Side-chain preferences of a minibinder against a secreted thioesterase-domain protein

A loop phenylalanine, next to a tryptophan, formed the centre of the site studied on the target, a secreted protein containing a thioesterase superfamily domain. Around this aromatic pair lay a nonpolar stretch of strand, a proline-bearing loop and a helix carrying adjacent glutamates.

Target sequence: MSRSEQPASPRRRAKPGASAQASAASPAASDSAATPLLFTASLAVRWRDLDAFNHVNNSVFLTYLEEARLQWLKDVPGPWFDAHAMPVLAASTLNYRRPIEWPASLHVELRCIRLGSSSVALAHRIFDAGDATHLYCDGEVTLVWMDPASGRSVALPEAIRSACAT

Starting sequence of the 90-residue minibinder: GKELSAEEKLEILLQKLKRAIEEGDVKKAFEVHEKFIAFLSSHSRKEYEKSGYFFEFMFAFVFFVYKNVKDKEEAEKLISEQFDLYNKNQ

A model of the two together, with the target as the first chain:
Amino acid sequence: MSRSEQPASPRRRAKPGASAQASAASPAASDSAATPLLFTASLAVRWRDLDAFNHVNNSVFLTYLEEARLQWLKDVPGPWFDAHAMPVLAASTLNYRRPIEWPASLHVELRCIRLGSSSVALAHRIFDAGDATHLYCDGEVTLVWMDPASGRSVALPEAIRSACAT
Amino acid sequence: GKELSAEEKLEILLQKLKRAIEEGDVKKAFEVHEKFIAFLSSHSRKEYEKSGYFFEFMFAFVFFVYKNVKDKEEAEKLISEQFDLYNKNQ
């Protein structure tokens, strides 16, 4: 089952065999702390992003995340798309930790936590630019490269695989 | 009277494209794309690549064309125009 909608796993493959002895018992605690930083985007909150309570609407967090990913992609050395291989957002998970008020400046950190044949999963953290301990949101998104003509997934561009292999 | 920035022009074009696609207004989607082509012809790549709107528009149009234009050769011709302009404006 996919990650975003099917959280109840230890990923178990080493069953039973392995029973997975060491692997099943291992916590996933190393996912974010050990993962190298891929990119940090800087964004400003716009007045138009707010609801009537001076809080950024939850749907706008997806817009901030999309802009952060596109800022990263623009900086990837080499070709990261063509007419037959384009990124599509396949899944998003967001945990809203604190409301964002105006005015605010945001940092969005991205880390590549899984690298598949046609996909990448990016962990994200949105926090205050003036205080990295003031976390607004965390979670992950999954991008898949697809051929628009066939509607099927395709291999990641080499530029993306290289950028994420650090 | 202020002139709209490249980013503001792109945001407007993108909103119009998304609305046309959502409404199934194929003719309008192509009309919006013609304006996008004119925008690419009149702006440098440096001006319009600063935001995600350019890429978002370009990718949305490619998926739209393959969904709505059955002749593969015609679809590829429509799509290549924007990629040709993008590549030439380096």
């Amino acid at each position: 089952m996919s990650r975003s909608e099917q959280p109840a796993s230890p990923r178990r493959r080493a069953k039973p065999g392995a029973s997975a002895q060491a692997s099943a018992a291992s916590p996933a605690a190393s996912d974010s702390a050990a993962t190298p930083l891929l990119f940090t985007a800087s964004l400003a909150v716009r007045w138009r992003d707010l609801d009537a309570f001076n809080h950024v609407n939850n749907s706008v967090f997806l817009t901030y995340l999309e802009e952060a990913r596109l800022q990263w992609l623009k900086d990837v050395p080499g070709p990261w798309f063509d007419a037959h291989a384009m990124p599509v957002l396949a899944a998003s998970t967001l945990n809203y930790r604190r409301p964002i008020e105006w005015p605010a400046s945001l940092h969005v950190e991205l880390r590549c936590i899984r690298l598949g044949s046609s996909s990448v999963a990016l962990a994200h953290r949105i926090f205050d630019a003036g205080d990295a301990t003031h976390l607004y949101c965390d979670g992950e998104v999954t991008l898949v490269w697809m051929d628009p003509a066939s509607g099927r997934s395709v291999a990641l561009p080499e530029a993306i695989r290289s950028a994420c292999a650090t | 009277g202020k002139e709209l920035s490249a980013e503001e022009k792109l945001e407007i074009l993108l909103q119009k494209l998304k609305r046309a696609i959502e409404e199934g207004d194929v003719k309008k989607a192509f009309e919006v794309h013609e304006k996008f082509i004119a925008f690419l012809s009149s702006h440098s790549r440096k001006e319009y690549e600063k935001s995600g709107y350019f890429f978002e528009f370009m990718f949305a149009f490619v998926f739209f064309v393959y969904k709505n234009v059955k002749d593969k050769e015609e679809a590829e011709k429509l799509i290549s125009e924007q990629f040709d302009l993008y590549n030439k404006n380096q």

All structures and binding effects described here were predicted by a model, and experiments might show something different.

In the starting design, the binder's fourth helix presented Phe55, Met58, Phe59, Val62, Phe63 and Tyr66 to a target surface running from Trp80 and Phe81 through Met86 to Pro148. Binder Glu56 lay against target Glu66, and Phe83 and Tyr86 reached target Phe81 from the binder's fifth helix. Each mutant carried swaps in the binder and was compared with the parent, the best design at that point.

1. Phe55→Ile + Val62→Leu altered residues that rested, respectively, on target Trp80 and Phe81 and on target Met86 and Pro148. The mutant ranked far lower and was dropped. No reliable binding pose emerged, so the loss of the ring could not be distinguished from the added bulk at position 62 as a cause.

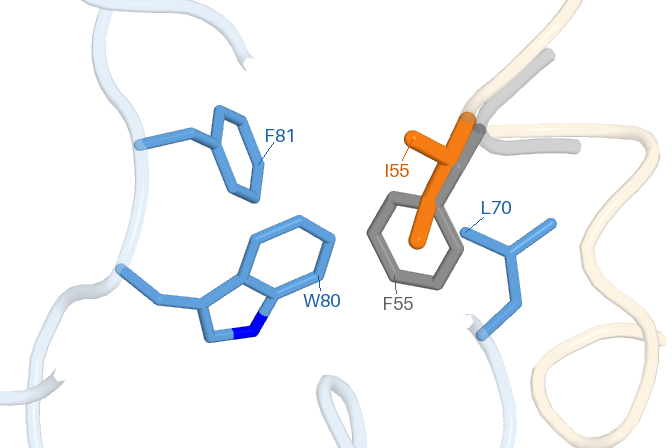
Phe55→Ile, laid onto the parent's pose, with the old side chain in gray, the new one in orange and target Leu70, Trp80 and Phe81 in blue. These views use one predicted model apiece and draw its polar contacts as dashes; the text follows the consensus of the predictions, so the two can differ.

2. Phe55→Leu + Phe63→Tyr replaced the ring on target Trp80 and Phe81 and added a hydroxyl to the ring on target Met86, Val88 and Pro148. The predicted effect was negative. Both new residues kept those partners and Leu55 also reached target Lys74, but binder Phe83 lost target Met86. Poorer aromatic packing or a hydroxyl in nonpolar surroundings may have been responsible.

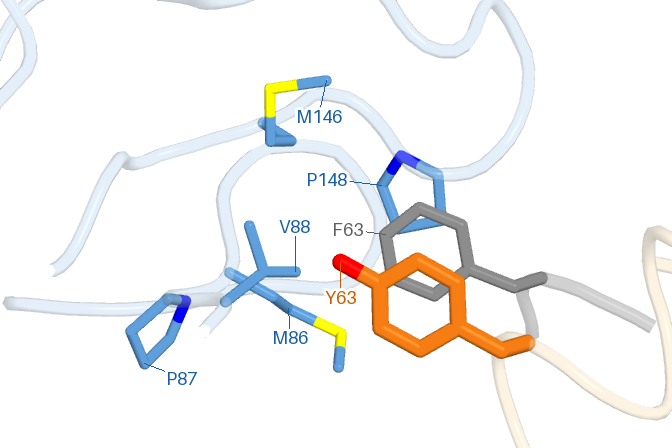
Phe63→Tyr among target Met86, Val88, Met146 and Pro148.

3. Glu7→Ala changed a residue of the binder's first helix that had no lasting contact with the target. This mutant ranked higher and became the parent. Ala7 made no stable contact either, so the interface did not explain the gain, although alanine generally suits a helix.

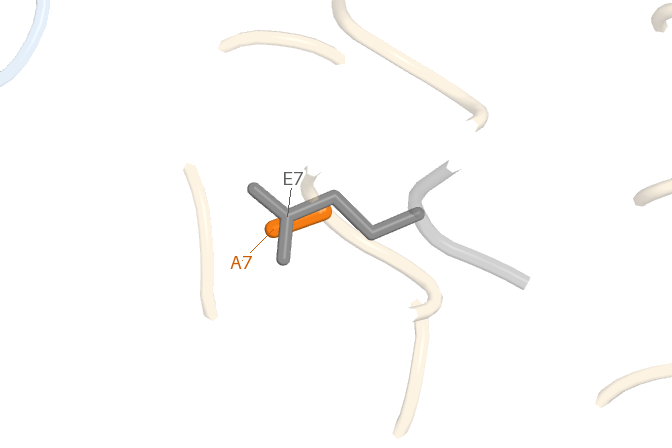
Glu7→Ala, with no target residue near enough to be drawn.

4. Phe59→Ile removed a ring that spanned target Trp80, Phe81, Met86 and Pro87. The mutant was predicted to bind worse, and the parent was retained. Ile59 held the other partners but no longer reached Trp80, and binder Phe63 lost a contact it had made in the parent with target Met146. In this background, the smaller side chain probably covered the patch less fully.

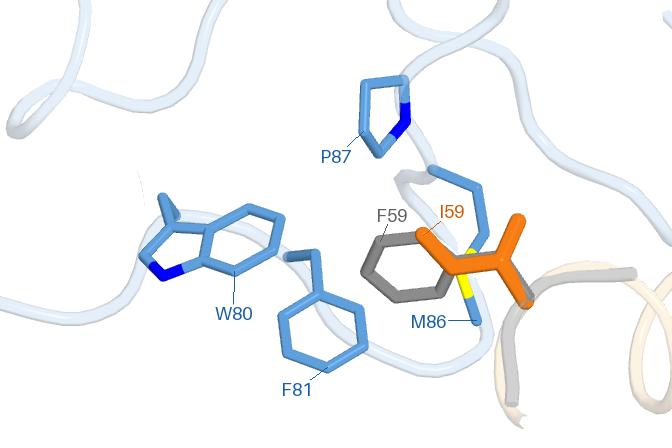
Phe59→Ile against target Trp80, Phe81, Met86 and Pro87.

5. Gly52→Trp + Tyr66→His replaced a glycine whose backbone hydrogen-bonded to target Glu67 and a tyrosine lying on target Pro148 and Ala149. The ranking was essentially unchanged, and neither swap was kept. Trp52 traded the hydrogen bond for packing against target Glu66, Leu70 and Trp80, while His66 retained the tyrosine's partners. Elsewhere, binder Glu49 gained a backbone hydrogen bond to target Lys74, and binder Glu11 lost a salt bridge to target Arg46. Such gains and losses may have cancelled.

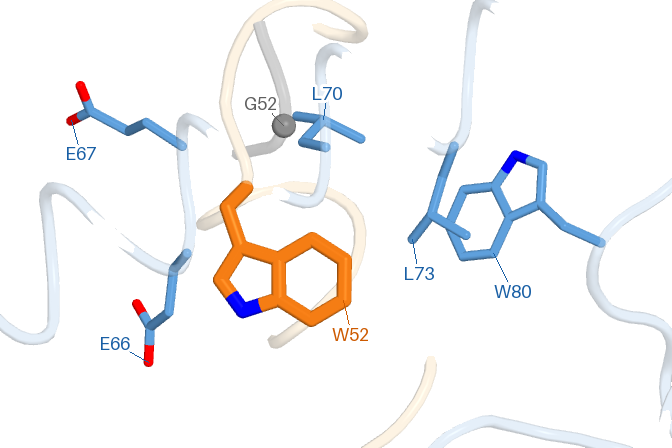
Gly52→Trp near target Glu66, Glu67, Leu70 and Trp80.

6. Tyr53→Asp changed a residue that only grazed target Arg46, Thr63 and Glu67. The mutant ranked lower. Asp53 had no persistent partner, and despite new contacts elsewhere, nearby binder residues Gly52, Phe55 and Glu56 lost their links to target Glu67, Lys74 and Glu66, respectively. Another negative charge near the target's glutamates may have displaced this end of the helix.

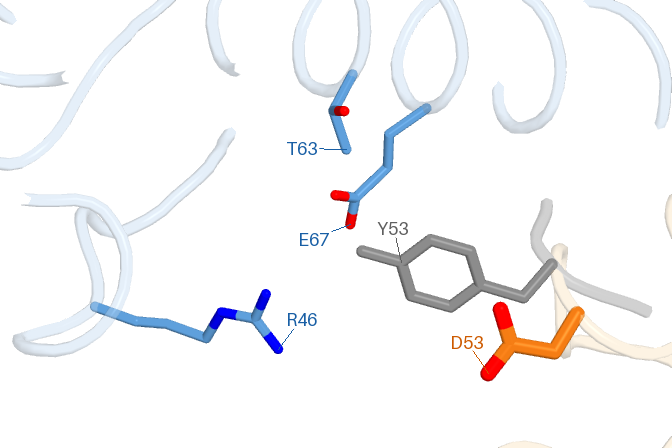
Tyr53→Asp beside target Arg46, Thr63 and Glu67.

7. Gly52→Met placed a flexible side chain where the backbone had bonded to target Glu67. The predicted effect was neutral, so the parent stood. Met52 lay against target Glu67 and Leu70, and binder Phe83 gained target Asp82 and Ala83, but the hydrogen bond and the bridge from binder Glu11 to target Arg46 disappeared. Added packing again appeared to be offset by lost polar contacts.

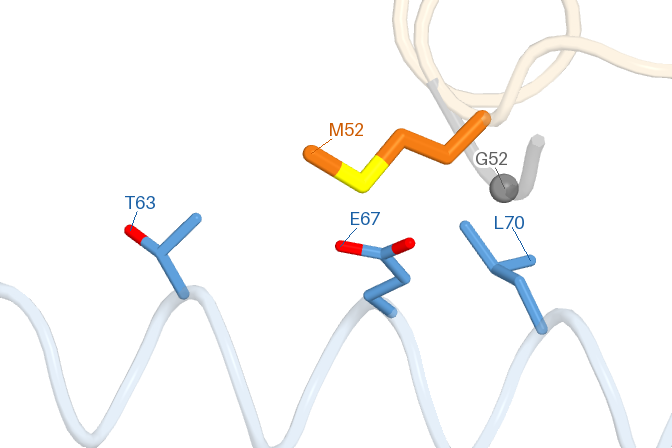
Gly52→Met with target Thr63, Glu67 and Leu70.

8. Phe63→Tyr + Phe83→Trp enlarged two rings, the first in contact with target Met86, Val88, Met146 and Pro148 and the second with target Met86. The pair was predicted to bind far worse. The binder could not be placed on the target with confidence, which left crowding around Met86 as a conjecture.

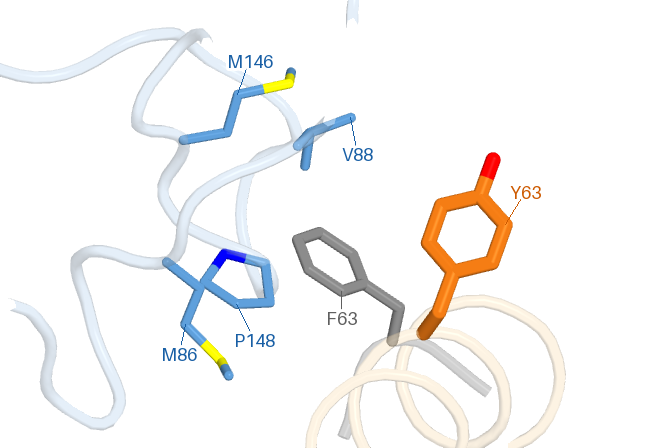
Phe63→Tyr shown with target Met86, Val88, Met146 and Pro148.

9. Gly52→Thr + Val62→Thr changed the glycine bonded to target Glu67 and the valine resting on target Met86 and Pro148. The predicted effect was positive, and both swaps were carried forward. Thr52 fitted against target Glu67, Leu70 and Gln71, while Thr62, similar in shape to valine, kept the same partners. Binder Tyr53 gained a hydrogen bond to target Arg46, and binder Phe83 reached target Asp82 and Ala83. A compact residue at 52 may have added packing while sparing the Glu11 bridge, but neither swap was tested alone.

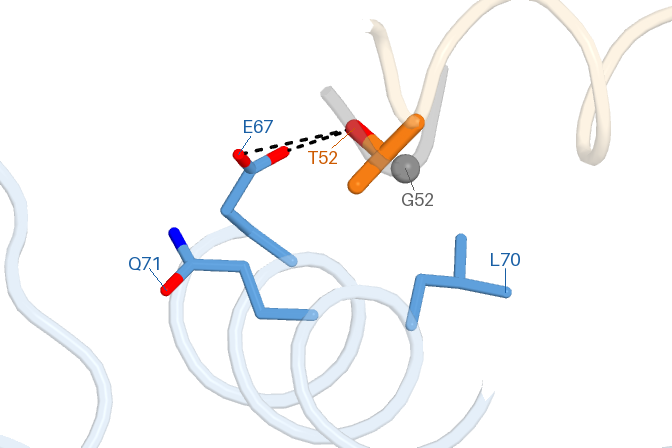
Gly52→Thr facing target Glu67, Leu70 and Gln71.

10. Glu56→Arg + Phe59→Ile reversed a charge that lay against target Leu70 and the like-charged Glu66, and removed the ring on target Trp80, Phe81, Met86 and Pro87. The mutant ranked higher and became the parent. Arg56 kept the packing and formed salt bridges with target Glu66 and Glu67, whereas Ile59 again fell short of Trp80. Binder Met58 gained target Phe81, and binder Glu11 lost a bridge to target Arg48. Because Ile59 alone had been unfavourable in an earlier parent, turning repulsion into attraction at 56 was the likelier source of the gain.

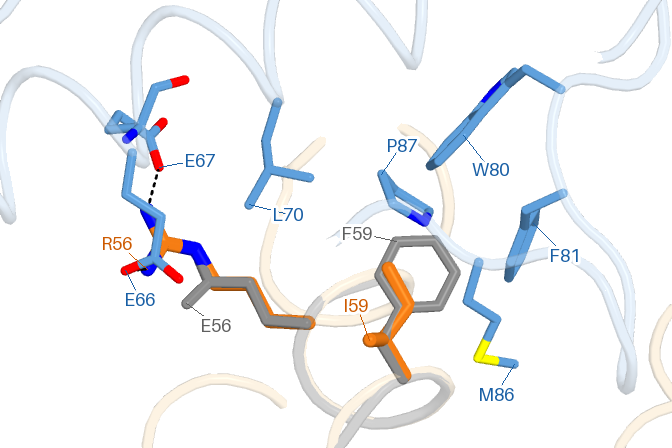
Glu56→Arg + Phe59→Ile, with the old binder laid onto the new pose, near target Glu66, Glu67, Trp80, Phe81 and Met86.

11. Gln15→Glu introduced a charge at a first-helix position with no regular target partner. The mutant ranked level with the parent and was not adopted. Glu15 likewise stayed out of the interface, consistent with a tolerant position.

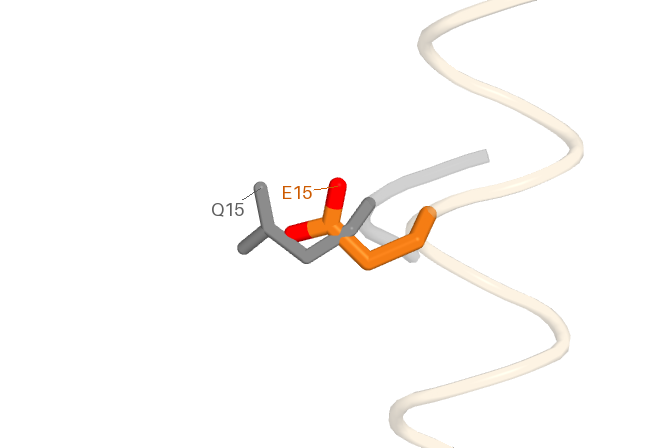
Gln15→Glu, with no target residue within drawing range.

12. Lys2→Asn + Tyr66→Met altered a loop residue outside the interface and the ring on target Pro148 and Ala149. This combination was predicted to bind worse. Asn2 found no partner, and Met66 touched the same residues as the tyrosine. A flat ring may have suited the proline better, although an effect of position 2 could not be excluded.

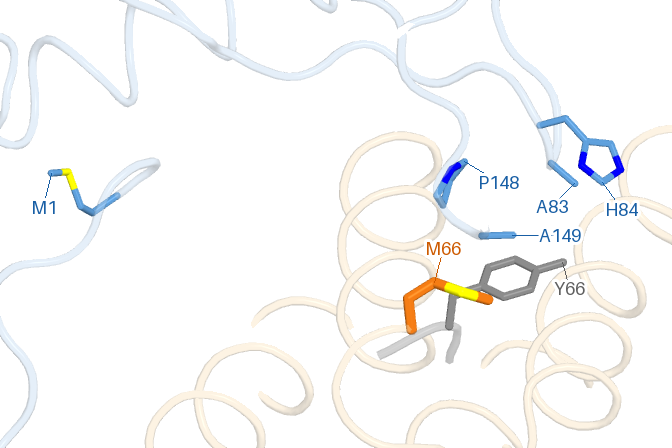
Tyr66→Met near target His84, Pro148 and Ala149.

13. Gln15→Glu + Lys67→Arg changed two residues that did not consistently engage the target. The predicted effect was negligible, and the parent was kept. Neither replacement formed a lasting contact, which probably accounted for the indifference.

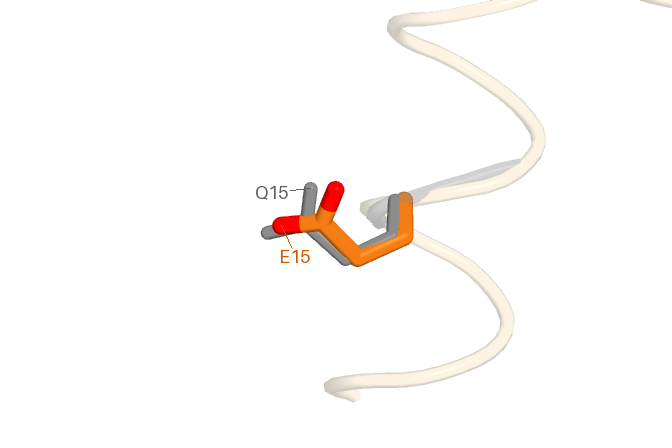
Gln15→Glu, too far from the target for any of its residues to appear.

14. Tyr66→Leu exchanged only the ring lying on target Pro148 and Ala149. The mutant ranked far lower. Leu66 still touched both residues, but binder Ile59 lost target Pro87, a modest change for so large a fall. Together with the histidine and methionine mutants, this suggested that position 66 depended on a planar aromatic face more than on hydrophobicity.

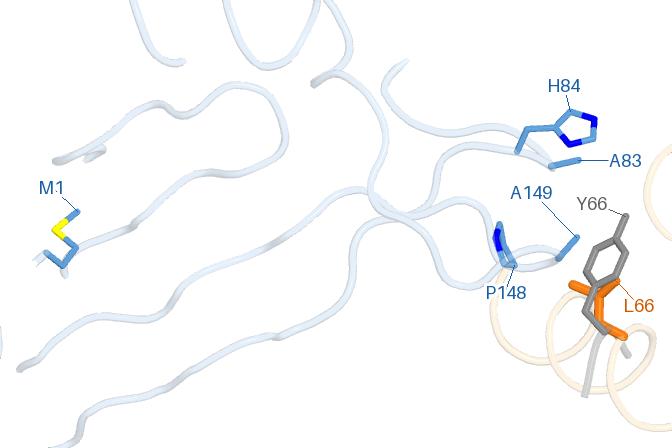
Tyr66→Leu alongside target His84, Pro148 and Ala149.

15. Glu11→Ala + Phe55→Trp removed the carboxylate paired with target Arg46 and enlarged the ring on target Lys74, Trp80 and Phe81. The predicted effect was strongly negative. The salt bridge vanished, and although Trp55 kept its partners, binder Tyr86 lost target Phe81. The missing charge pair, an oversized ring or both could have been the cause.

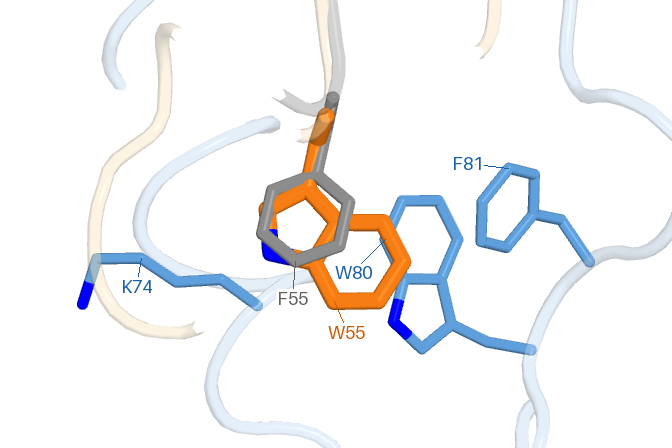
Phe55→Trp against target Lys74, Trp80 and Phe81.

16. Glu76→Leu + Phe83→Asn changed a residue that brushed target His84 and a ring that covered target Phe81, Asp82, Ala83 and Met86. The mutant was predicted to bind worse. Both new side chains made only marginal contact. Binder Ile59 and Tyr86 lost target Phe81, and binder Met58 took over from Ile59 on target Met86. The ring at 83 had probably supported the surrounding nonpolar cluster in a way that a small amide could not.

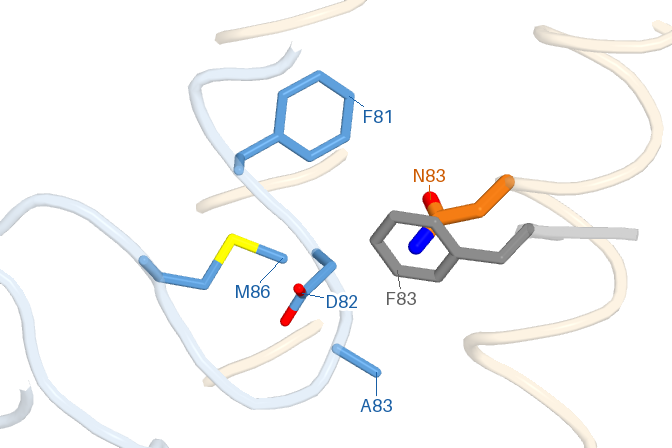
Phe83→Asn with target Phe81, Asp82, Ala83 and Met86.

17. Glu76→Lys reversed the charge of the residue in marginal contact with target His84. No appreciable change in rank followed, and the swap was not retained. Lys76 had no stable partner, suggesting that this peripheral contact contributed little.

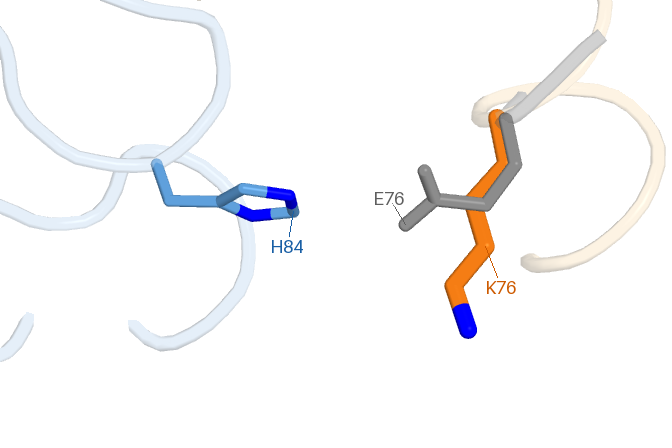
Glu76→Lys near target His84.

18. Arg56→Ile + Phe83→Leu replaced the arginine bridging target Glu66 and Glu67 and the ring on target Phe81, Asp82, Ala83 and Met86. The mutant ranked lower. Ile56 still lay against target Glu66 and Leu70 but could form no salt bridge, and Leu83 retained only target Ala83. New polar links to target Arg48 and Lys74 apparently did not compensate, and the cost could not be divided between the swaps.

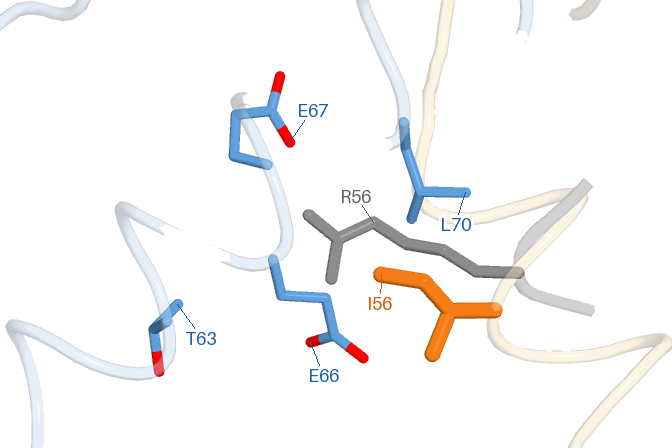
Arg56→Ile facing target Thr63, Glu66, Glu67 and Leu70.

The best design was mutant 10, which carried Glu7→Ala + Gly52→Thr + Glu56→Arg + Phe59→Ile + Val62→Thr. It ranked far higher than the starting design, and its interface, which included a hydrogen bond from binder Thr52 to target Glu67, was predicted with confidence.

Final sequence: GKELSAAEKLEILLQKLKRAIEEGDVKKAFEVHEKFIAFLSSHSRKEYEKSTYFFRFMIAFTFFVYKNVKDKEEAEKLISEQFDLYNKNQ

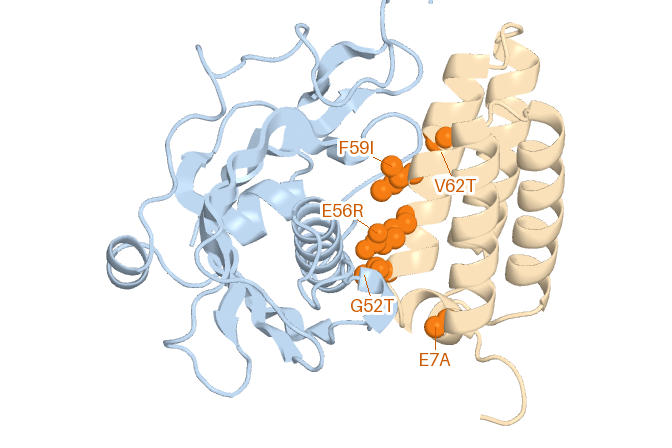
The whole final complex, with the target in pale blue, the binder in pale orange and the side chains that differ from the start as orange spheres.

Overall, the predictions favoured a closely fitted nonpolar face over target Trp80, Phe81, Met86 and Pro148. On the binder, this meant phenylalanine at 55, 63 and 83, although every alternative there came with a second swap, supported by Met58 and Tyr86. Position 66 favoured a flat ring over leucine or methionine. Position 59 preferred phenylalanine in the only isolated comparison but accommodated isoleucine alongside Arg56, and position 62 accepted the compact valine or threonine.

At the polar edge, the predictions favoured arginine at binder position 56, opposite target Glu66 and Glu67, with threonine at 52 and with binder Glu11 and Tyr53 engaging target Arg46. Alanine was preferred at binder position 7 for reasons the contacts did not reveal. The changes to avoid were acidic side chains facing the target's glutamates, an aliphatic residue at 66 and, less certainly, any enlargement or trimming of the rings at 55, 63 and 83.